# Side-chain replacements in an antibody Fv against a Serratia YdgH/BhsA/McbA-like protein

The starting design was an antibody Fv of 224 residues with no reliably predicted position on its target, a YdgH/BhsA/McbA-like domain containing protein from Serratia marcescens. All structures were computed, and each effect came from comparing predicted interfaces, not from measurement.

Target sequence: MKFKVILITLGLFSASAFSAQEITRSEIHQYNKTGNVSISSFRGSFDGALNELRNKVSNKGGEYYRVSSLATSGDSSHWSGTAVIYEKK

Starting design: VH: EVKLLESGPGLVAPSESLSITCTISGFSLTSHGVSWIRQPPGKGLEWLGVIRSSGSKDFNSLFKSRLSITRDNSKSQVFLEMDSLQTDDTAMYYCAKLYSSIYFDYWGQGTSVTVSS VL: EIVMTQSPKFMSTSIGDRVNITCKATQNVGIYLTWYQQKPGQSPQALIFLASNRATGVPARFTGSGSGTDFTLTINNVKSEDLADYFCLQLDDLPPTFGSGTKLEIK

Folding the sequences together gives this model.
Amino acid sequence: MKFKVILITLGLFSASAFSAQEITRSEIHQYNKTGNVSISSFRGSFDGALNELRNKVSNKGGEYYRVSSLATSGDSSHWSGTAVIYEKK
Amino acid sequence: EVKLLESGPGLVAPSESLSITCTISGFSLTSHGVSWIRQPPGKGLEWLGVIRSSGSKDFNSLFKSRLSITRDNSKSQVFLEMDSLQTDDTAMYYCAKLYSSIYFDYWGQGTSVTVSS
Amino acid sequence: EIVMTQSPKFMSTSIGDRVNITCKATQNVGIYLTWYQQKPGQSPQALIFLASNRATGVPARFTGSGSGTDFTLTINNVKSEDLADYFCLQLDDLPPTFGSGTKLEIK
């Protein structure tokens, strides 16, 4: 029995293999909006919060995204934010 | 510790070419992009262009015909080349680390370039 | 391209004062606005990114506010080490563009 299917499955399950890509505003005209994701009171660092938004996009099957809001309430350890999901035209 | 260091010629004659090397440490060029920015004496900052972690490039349209940005990932170096320099190209030239298409989080100390006969 | 207009161009202030520096964009840039400090003879250093988030090591007396087209950097309780040029940057759209700058002098 060859492990070909297992390797393909592992590649498909890897978040890093299918991580969504952030796009800039100048690129948006090449894309259609397909949805959004949000985080609310996410405990962690800025890098952690940004990564959580990216992971939520990937989990919805999104390939492209742009952060529309990301901030703390002055706490610096609890983040709320939103990202818009895009697909190529 | 993230560091960037520019190395350039200092003095360039008009109509000649400029080459500047940005040597980086503390991050990989395959993980983060590097932008080139200049600051003419007594003036504001001007963005010149970027090479991203993917190797994709963008240039300021005002300079695009004269600019080339390349890199050597194994040597942790990014190269800026600019042709046909004139006196108004006199500036401090910086390389800067691009953080996730959001901002430039680390800057080199800059290298001064004077274009004079 | 998106033009970033800063005001004031120059400001002379005293230690302990509160200073406001504004940056206005010709187009909506959302939250993609960064404030930089450039001390004499030094390269720029990030103060505030994504309009309101302090970069690592930046004192709490620096705060950023605004979104869209109007942004403010506030320096509370100005100190002598705050003598610098201050610039905004938008990186919402290419090309990235910087504000014209504000020179802060301490009396």
């Amino acid at each position: 029995m060859k492990f070909k299917v297992i390797l393909i499955t592992l590649g498909l399950f890897s978040a890093s293999a299918f991580s969504a890509q952030e796009i800039t505003r100048s690129e948006i005209h090449q894309y259609n909006k397909t949805g959004n994701v949000s985080i609310s009171s996410f405990r962690g660092s800025f890098d952690g919060a940004l990564n959580e938004l990216r992971n939520k996009v990937s989990n919805k099957g999104g390939e492209y995204y742009r952060v529309s809001s990301l901030a703390t309430s002055g706490d610096s350890s609890h983040w709320s934010g939103t990202a818009v999901i895009y697909e190529k035209k | 510790e993230v560091k960037l260091l520019e190395s350039g010629p200092g003095l360039v004659a008009p109509s000649e070419s400029l080459s500047i090397t940005c040597t980086i440490s503390g991050f990989s060029l395959t993980s983060h992009g590097v932008s080139w920015i200049r600051q003419p004496p007594g003036k504001g900052l001007e963005w010149l262009g970027v090479i991203r972690s993917s190797g994709s490039k963008d240039f300021n349209s005002l300079f695009k015909s004269r600019l080339s940005i390349t890199r050597d990932n194994s040597k942790s170096q990014v190269f800026l080349e600019m042709d046909s320099l004139q006196t108004d190209d006199t500036a401090m030239y910086y390389c800067a680390k691009l953080y996730s298409s959001i901002y430039f989080d680390y800057w080199g100390q800059g290298t001064s370039v004077t274009v004079s006969s | 391209e998106i033009v970033m207009t800063q005001s004031p161009k120059f400001m002379s202030t005293s230690i302990g004062d509160r200073v406001n520096i504004t940056c206005k964009a010709t187009q909506n840039v959302g939250i993609y606005l960064t404030w930089y400090q450039q001390k004499p003879g030094q390269s720029p250093q990030a103060l505030i990114f994504l309009a309101s988030n302090r970069a690592t090591g930046v004192p709490a007396r620096f705060t950023g506010s605004g979104s869209g087209t109007d942004f403010t950097l506030t320096i509370n309780n100005v100190k002598s080490e705050d003598l610098a040029d201050y610039f905004c940057l938008q990186l919402d759209d290419l090309p990235p563009t910087f504000g014209s700058g504000t020179k802060l002098e301490i009396k």

The prefixes H: and L: mark the binder's heavy and light chains, and unprefixed residues belong to the target. Numbering is sequential along each chain and follows no antibody scheme. Each mutant was made from the best design so far, called the working design, and compared with it.

## H:H32Y

Tyrosine replaced H:His32 in CDR-H1, whose contacts were unknown because the Fv had no settled placement. The predicted effect was neutral, and histidine stayed.

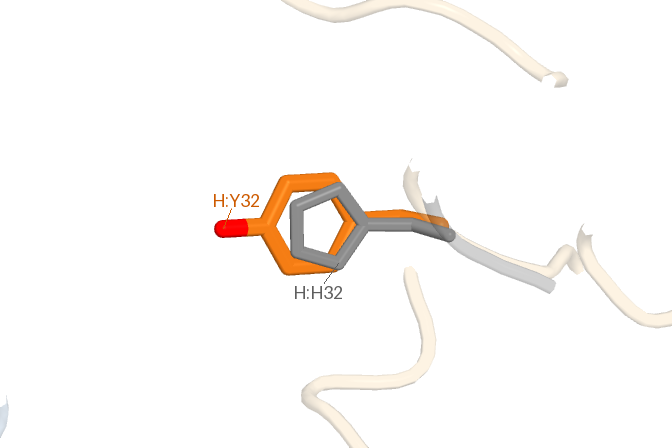
Close-up of H:H32Y, with the old side chain gray and the new one orange; target residues, blue in other close-ups, are too distant to appear. Each close-up shows one of several predicted models, with close polar atoms joined by dashes; some don't hold up in repeat predictions, and the text doesn't count them.

## H:G33A and H:Y99M

This mutant added a methyl group at H:Gly33 in CDR-H1 and exchanged H:Tyr99 in CDR-H3 for flexible methionine. It ranked about level with the working design, and neither replacement was kept. The placement remained uncertain.

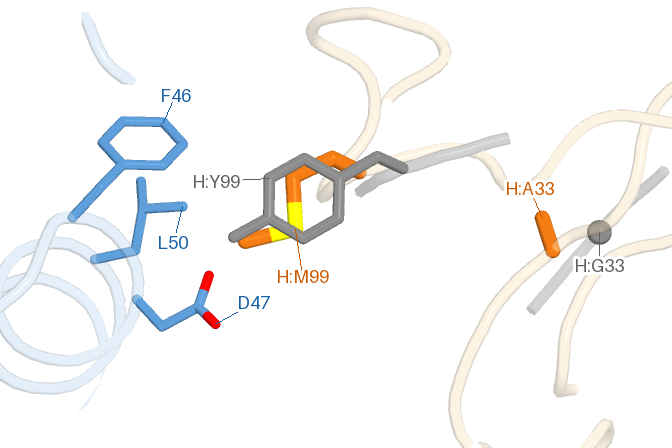
H:G33A and H:Y99M, with target Phe46, Asp47 and Leu50.

## L:N53W

The small, polar L:Asn53 in CDR-L2 became a bulky tryptophan. Predicted affinity fell, so asparagine was retained. There were no dependable contacts to explain the loss.

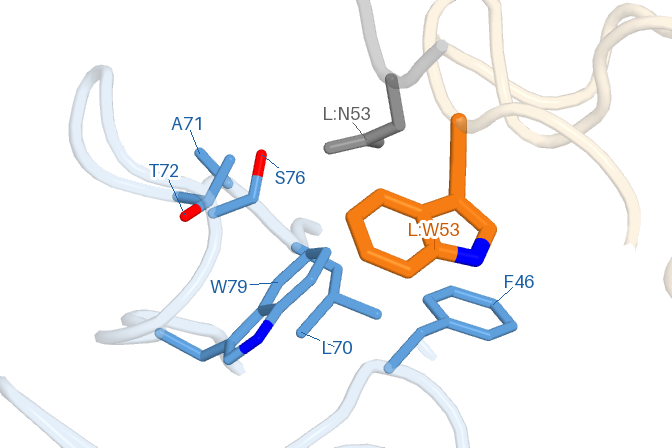
L:N53W, with target residues including Phe46, Leu70, Thr72 and Trp79.

## L:F49Y

The framework residue L:Phe49 gained a hydroxyl group. The mutant ranked lower and was dropped. A purely nonpolar ring may have suited this position better, although neither complex was modelled with confidence.

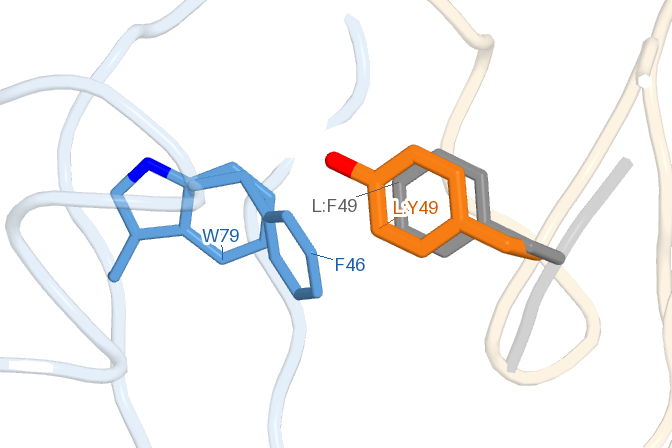
L:F49Y beside target Phe46 and Trp79.

## L:Y32L

Leucine took the place of L:Tyr32 in CDR-L1. The predicted effect was negative, and tyrosine stayed. Losing the broad aromatic surface was a possible cause, but the geometry was too uncertain to confirm it.

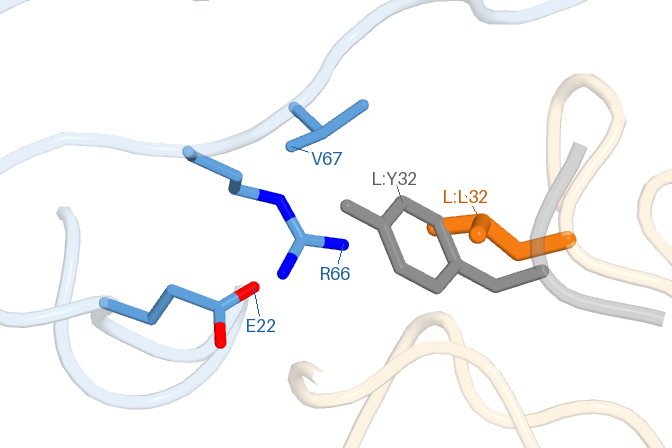
L:Y32L, with target Glu22, Arg66 and Val67.

## L:D92G

In CDR-L3, L:Asp92 became glycine. Predicted affinity declined, and the replacement was discarded. Glycine both removes a negative charge and loosens the backbone, and either change could have mattered.

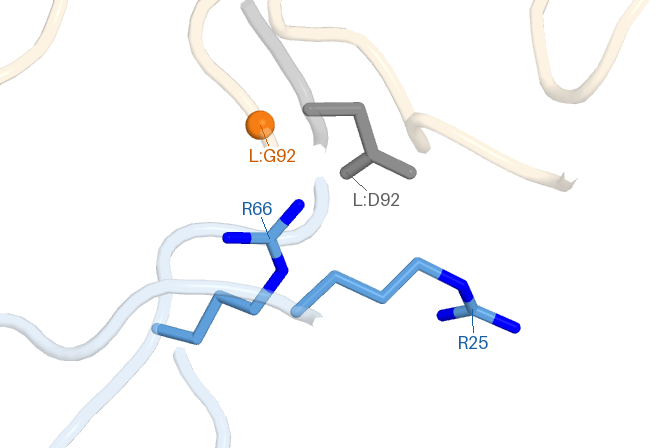
L:D92G beside target Arg25 and Arg66.

## L:D93L

The neighbouring L:Asp93 was exchanged for hydrophobic leucine. The ranking hardly moved, and the working design remained as it was. Charge here seemed dispensable, at least while the Fv lacked a defined placement.

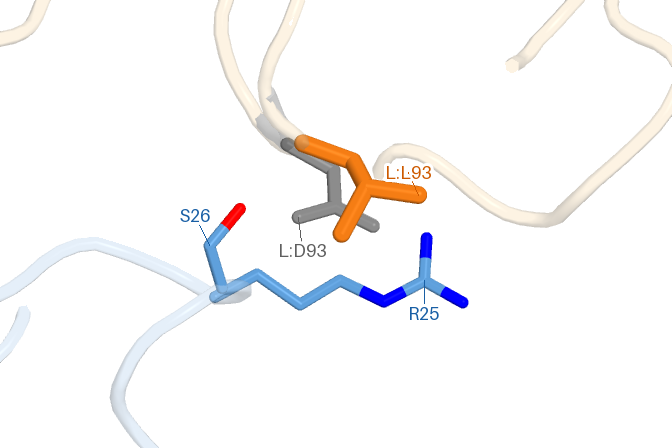
L:D93L, with target Arg25 and Ser26.

## L:D92Q

L:Asp92 was next changed to glutamine, which is polar but uncharged. This mutant ranked lower and was set aside. Since glycine and glutamine both lost ground, the missing carboxylate was the simplest shared explanation, though no reliable structure yet supported it.

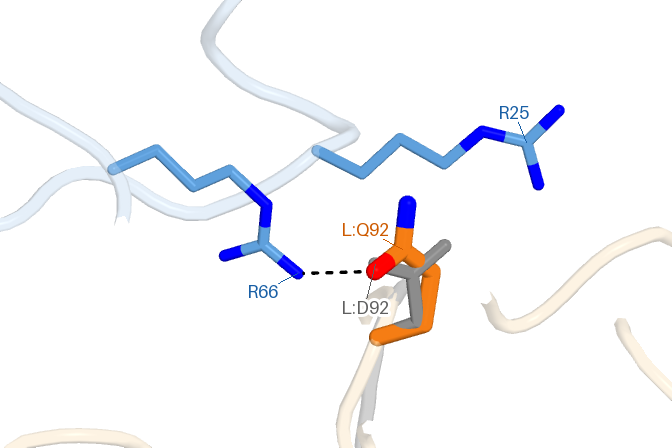
L:D92Q beside target Arg25 and Arg66.

## H:Y99L

Branched, aliphatic leucine replaced H:Tyr99. Predicted affinity was essentially unchanged, and tyrosine remained. The Fv still had no clear position on the target.

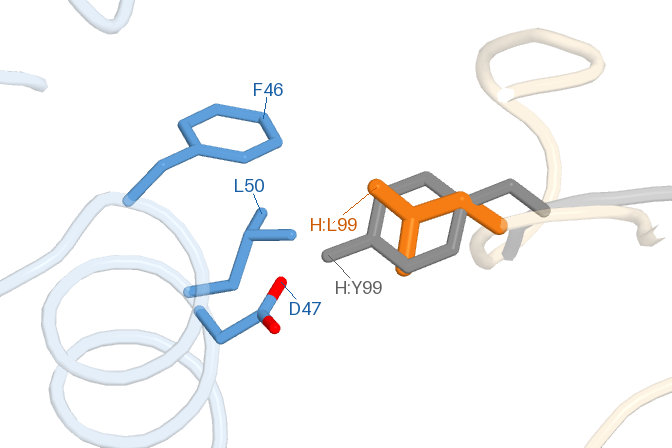
H:Y99L, with target Phe46, Asp47 and Leu50.

## H:S101L

H:Ser101 in CDR-H3, which had no assignable partners, became leucine. The predicted effect was positive, and this mutant became the working design.

The complex was now modelled with confidence, with H:Leu101 lying against Glu22, Ile23 and Thr24. The larger nonpolar side chain probably gave CDR-H3 an anchor on this target loop. Even polar residues such as glutamate and threonine offer carbon atoms for a leucine to rest on.

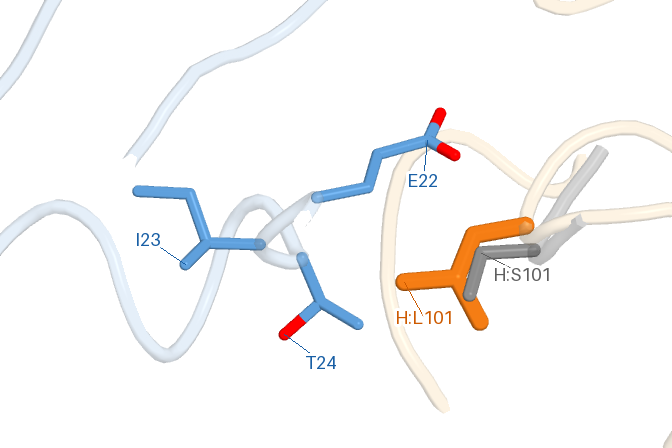
H:S101L, with target Glu22, Ile23 and Thr24.

## H:Y99M

Methionine was tried alone in place of H:Tyr99, which contacted Phe46, Asp47 and Leu50 on a target helix and hydrogen-bonded to Asp47. The modelled interface improved, and the replacement was carried forward.

H:Met99 kept contact with Phe46 and Asp47 but gave up Leu50 and the hydrogen bond, while L:Leu50 lost contact with Leu70. These losses did not explain the gain, although a flexible chain may have fitted the helix more easily. Methionine (paired with H:G33A) and leucine had made no difference earlier, so the benefit may have depended on H:Leu101 first settling the placement.

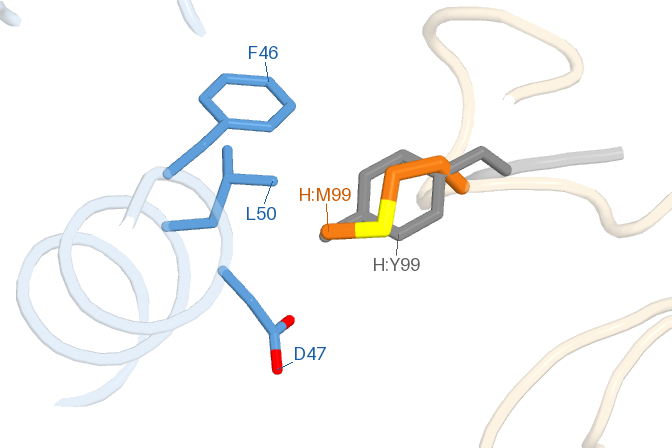
H:Y99M beside target Phe46, Asp47 and Leu50.

## L:Y32W

Tryptophan replaced L:Tyr32, which rested against Arg66 and hydrogen-bonded to the backbone of Val67. Predicted affinity rose, and tryptophan joined the working design.

The indole lay over Val67 and Ser68 on a target strand. Elsewhere, H:Arg52 gained a salt bridge to Glu27 and a hydrogen bond to the Glu22 backbone, and H:Ser54 met Gln21. Meanwhile L:Ile31 parted from Ser69, and L:Asn53 from Leu70 and Ala71. The larger ring plausibly covered the strand better and shifted the Fv enough to engage CDR-H2. A preference for aromatic surface would also fit the earlier loss with leucine.

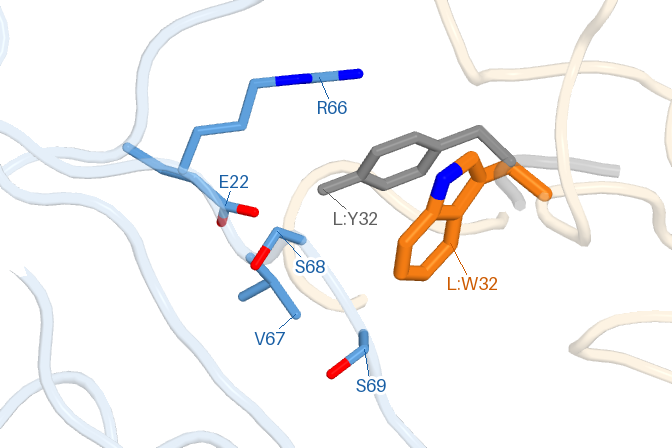
L:Y32W, with target Glu22, Arg66, Val67, Ser68 and Ser69.

## H:S56Y and L:I31K

H:Ser56 in CDR-H2, which grazed Gln21, became tyrosine, and L:Ile31 in CDR-L1, just within reach of Leu70, became lysine. The mutant ranked about the same and was not adopted. Neither new side chain held a consistent contact, suggesting that both positions were peripheral.

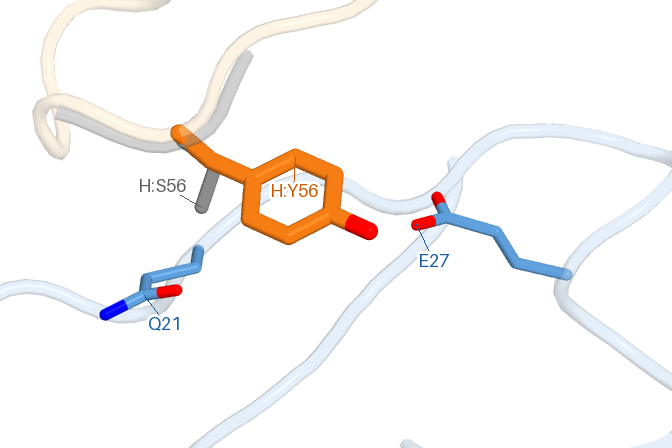
H:S56Y, with target Gln21 and Glu27.

## L:N28D and L:L50F

Aspartate replaced L:Asn28, whose backbone hydrogen-bonded to Arg25, and phenylalanine replaced L:Leu50, which sat against Phe46, Leu70 and Trp79. The modelled interface deteriorated, and both replacements were dropped.

L:Asp28 only brushed Arg25. L:Phe50 touched Val67 and Leu70 but no longer Phe46 or Trp79, while L:Asp93 gained a hydrogen bond to Thr24. The rigid ring may have fitted the hydrophobic patch less well than leucine, but the effects of the two replacements could not be separated.

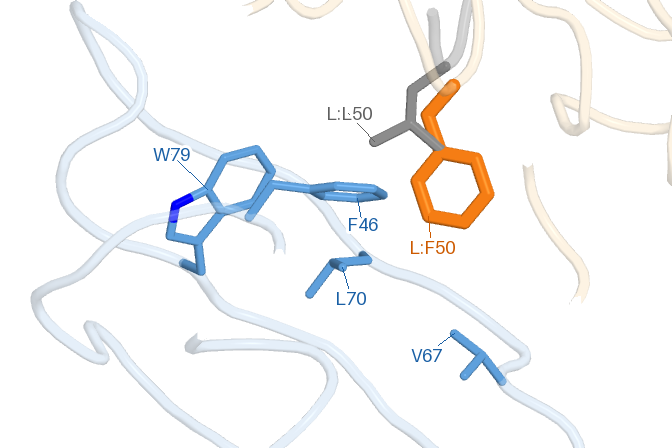
L:L50F, with target Phe46, Val67, Leu70 and Trp79.

## H:K57T and L:G30E

H:Lys57 in CDR-H2 became threonine, and L:Gly30 in CDR-L1 became glutamate. Neither original residue had a persistent partner on the target. The mutant ranked higher, and both replacements were kept.

L:Glu30 formed a salt bridge with Arg25, whereas H:Thr57 made no lasting contact. The new charge pair was the likelier cause, but neither replacement was tested alone, and removing the lysine's positive charge could also have helped.

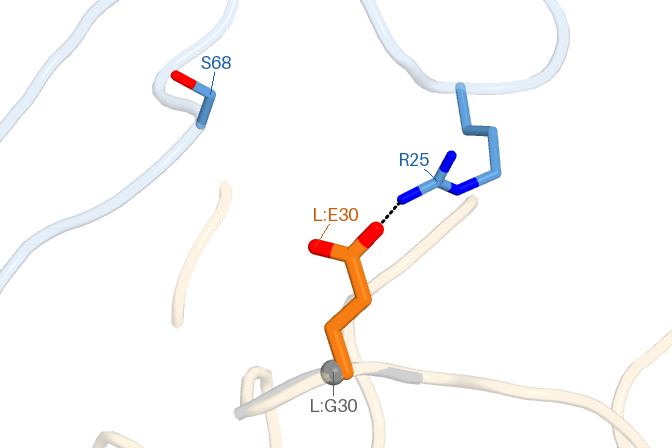
L:G30E, with target Arg25 and Ser68.

## L:W32Y

L:Trp32, lying over Val67 and Ser68, was returned to tyrosine. Predicted affinity fell sharply, so tryptophan stayed.

Tyrosine recovered its contact with Arg66 and its hydrogen bond to the Val67 backbone, and L:Asn53 reached Trp79. However, H:Arg52 lost its hydrogen bond to Glu22, and H:Ser54 left Gln21. Relief of the like-charge approach between H:Asp58 and Glu27 did not compensate. The reversal supported the inference that tryptophan both covered the strand and helped position the heavy chain.

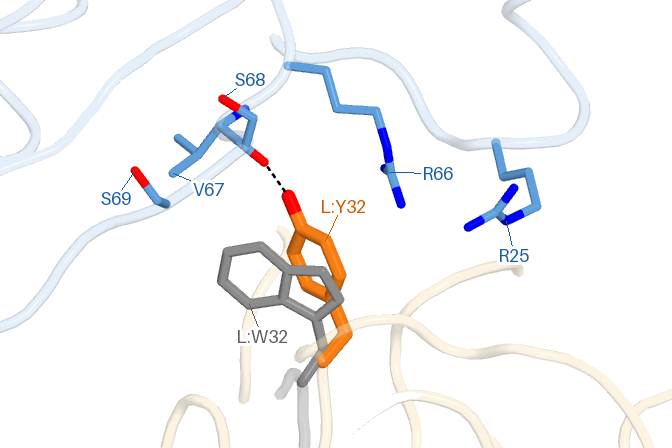
L:W32Y, with target Arg25, Arg66, Val67, Ser68 and Ser69.

## The final design and what the predictions favored

The best design carried H:K57T, H:Y99M, H:S101L, L:G30E and L:Y32W. It ranked far higher than the start, and its interface was predicted with confidence.

Final design: VH: EVKLLESGPGLVAPSESLSITCTISGFSLTSHGVSWIRQPPGKGLEWLGVIRSSGSTDFNSLFKSRLSITRDNSKSQVFLEMDSLQTDDTAMYYCAKLMSLIYFDYWGQGTSVTVSS VL: EIVMTQSPKFMSTSIGDRVNITCKATQNVEIWLTWYQQKPGQSPQALIFLASNRATGVPARFTGSGSGTDFTLTINNVKSEDLADYFCLQLDDLPPTFGSGTKLEIK

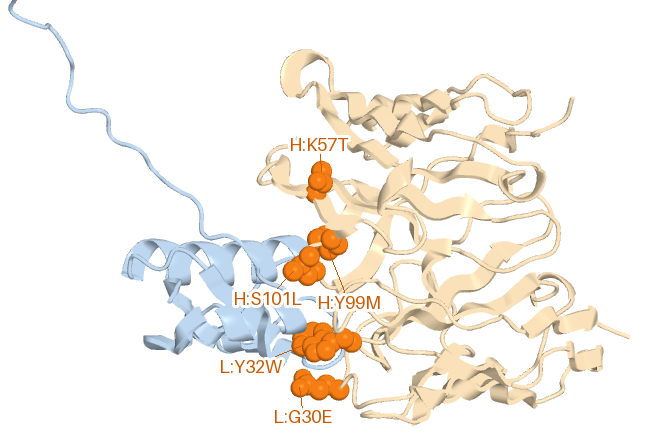
The whole final complex, with the target pale blue, the binder pale orange and the side chains that differ from the start as orange spheres.

The predictions favored nonpolar side chains over the target's hydrophobic surface. H:Met99, H:Ile102 and H:Tyr103 gathered around Phe46, with the methionine and isoleucine also reaching Leu50 in the final model. L:Phe49 and L:Leu50 covered Phe46 and Trp79. The clearest individual preferences were leucine at H:101 against the Glu22 to Thr24 loop, methionine at H:99 once that leucine was present, and tryptophan at L:32 over Val67 and Ser68.

Around this packing, the favored design offered complementary charges. L:Asp92 formed salt bridges with Arg25 and Arg66, L:Glu30 paired with Arg25, and H:Arg52 paired with Glu27. Hydrogen bonds linked H:Ser100 to Glu22 and L:Asp93 to Arg25 and Ser26.

The predictions argued against shrinking L:Trp32 and against combining L:N28D with L:L50F. With less certainty, because the Fv was not yet reliably placed, they also disfavored removing the acid at L:92, adding a hydroxyl at L:49 and putting tryptophan at L:53.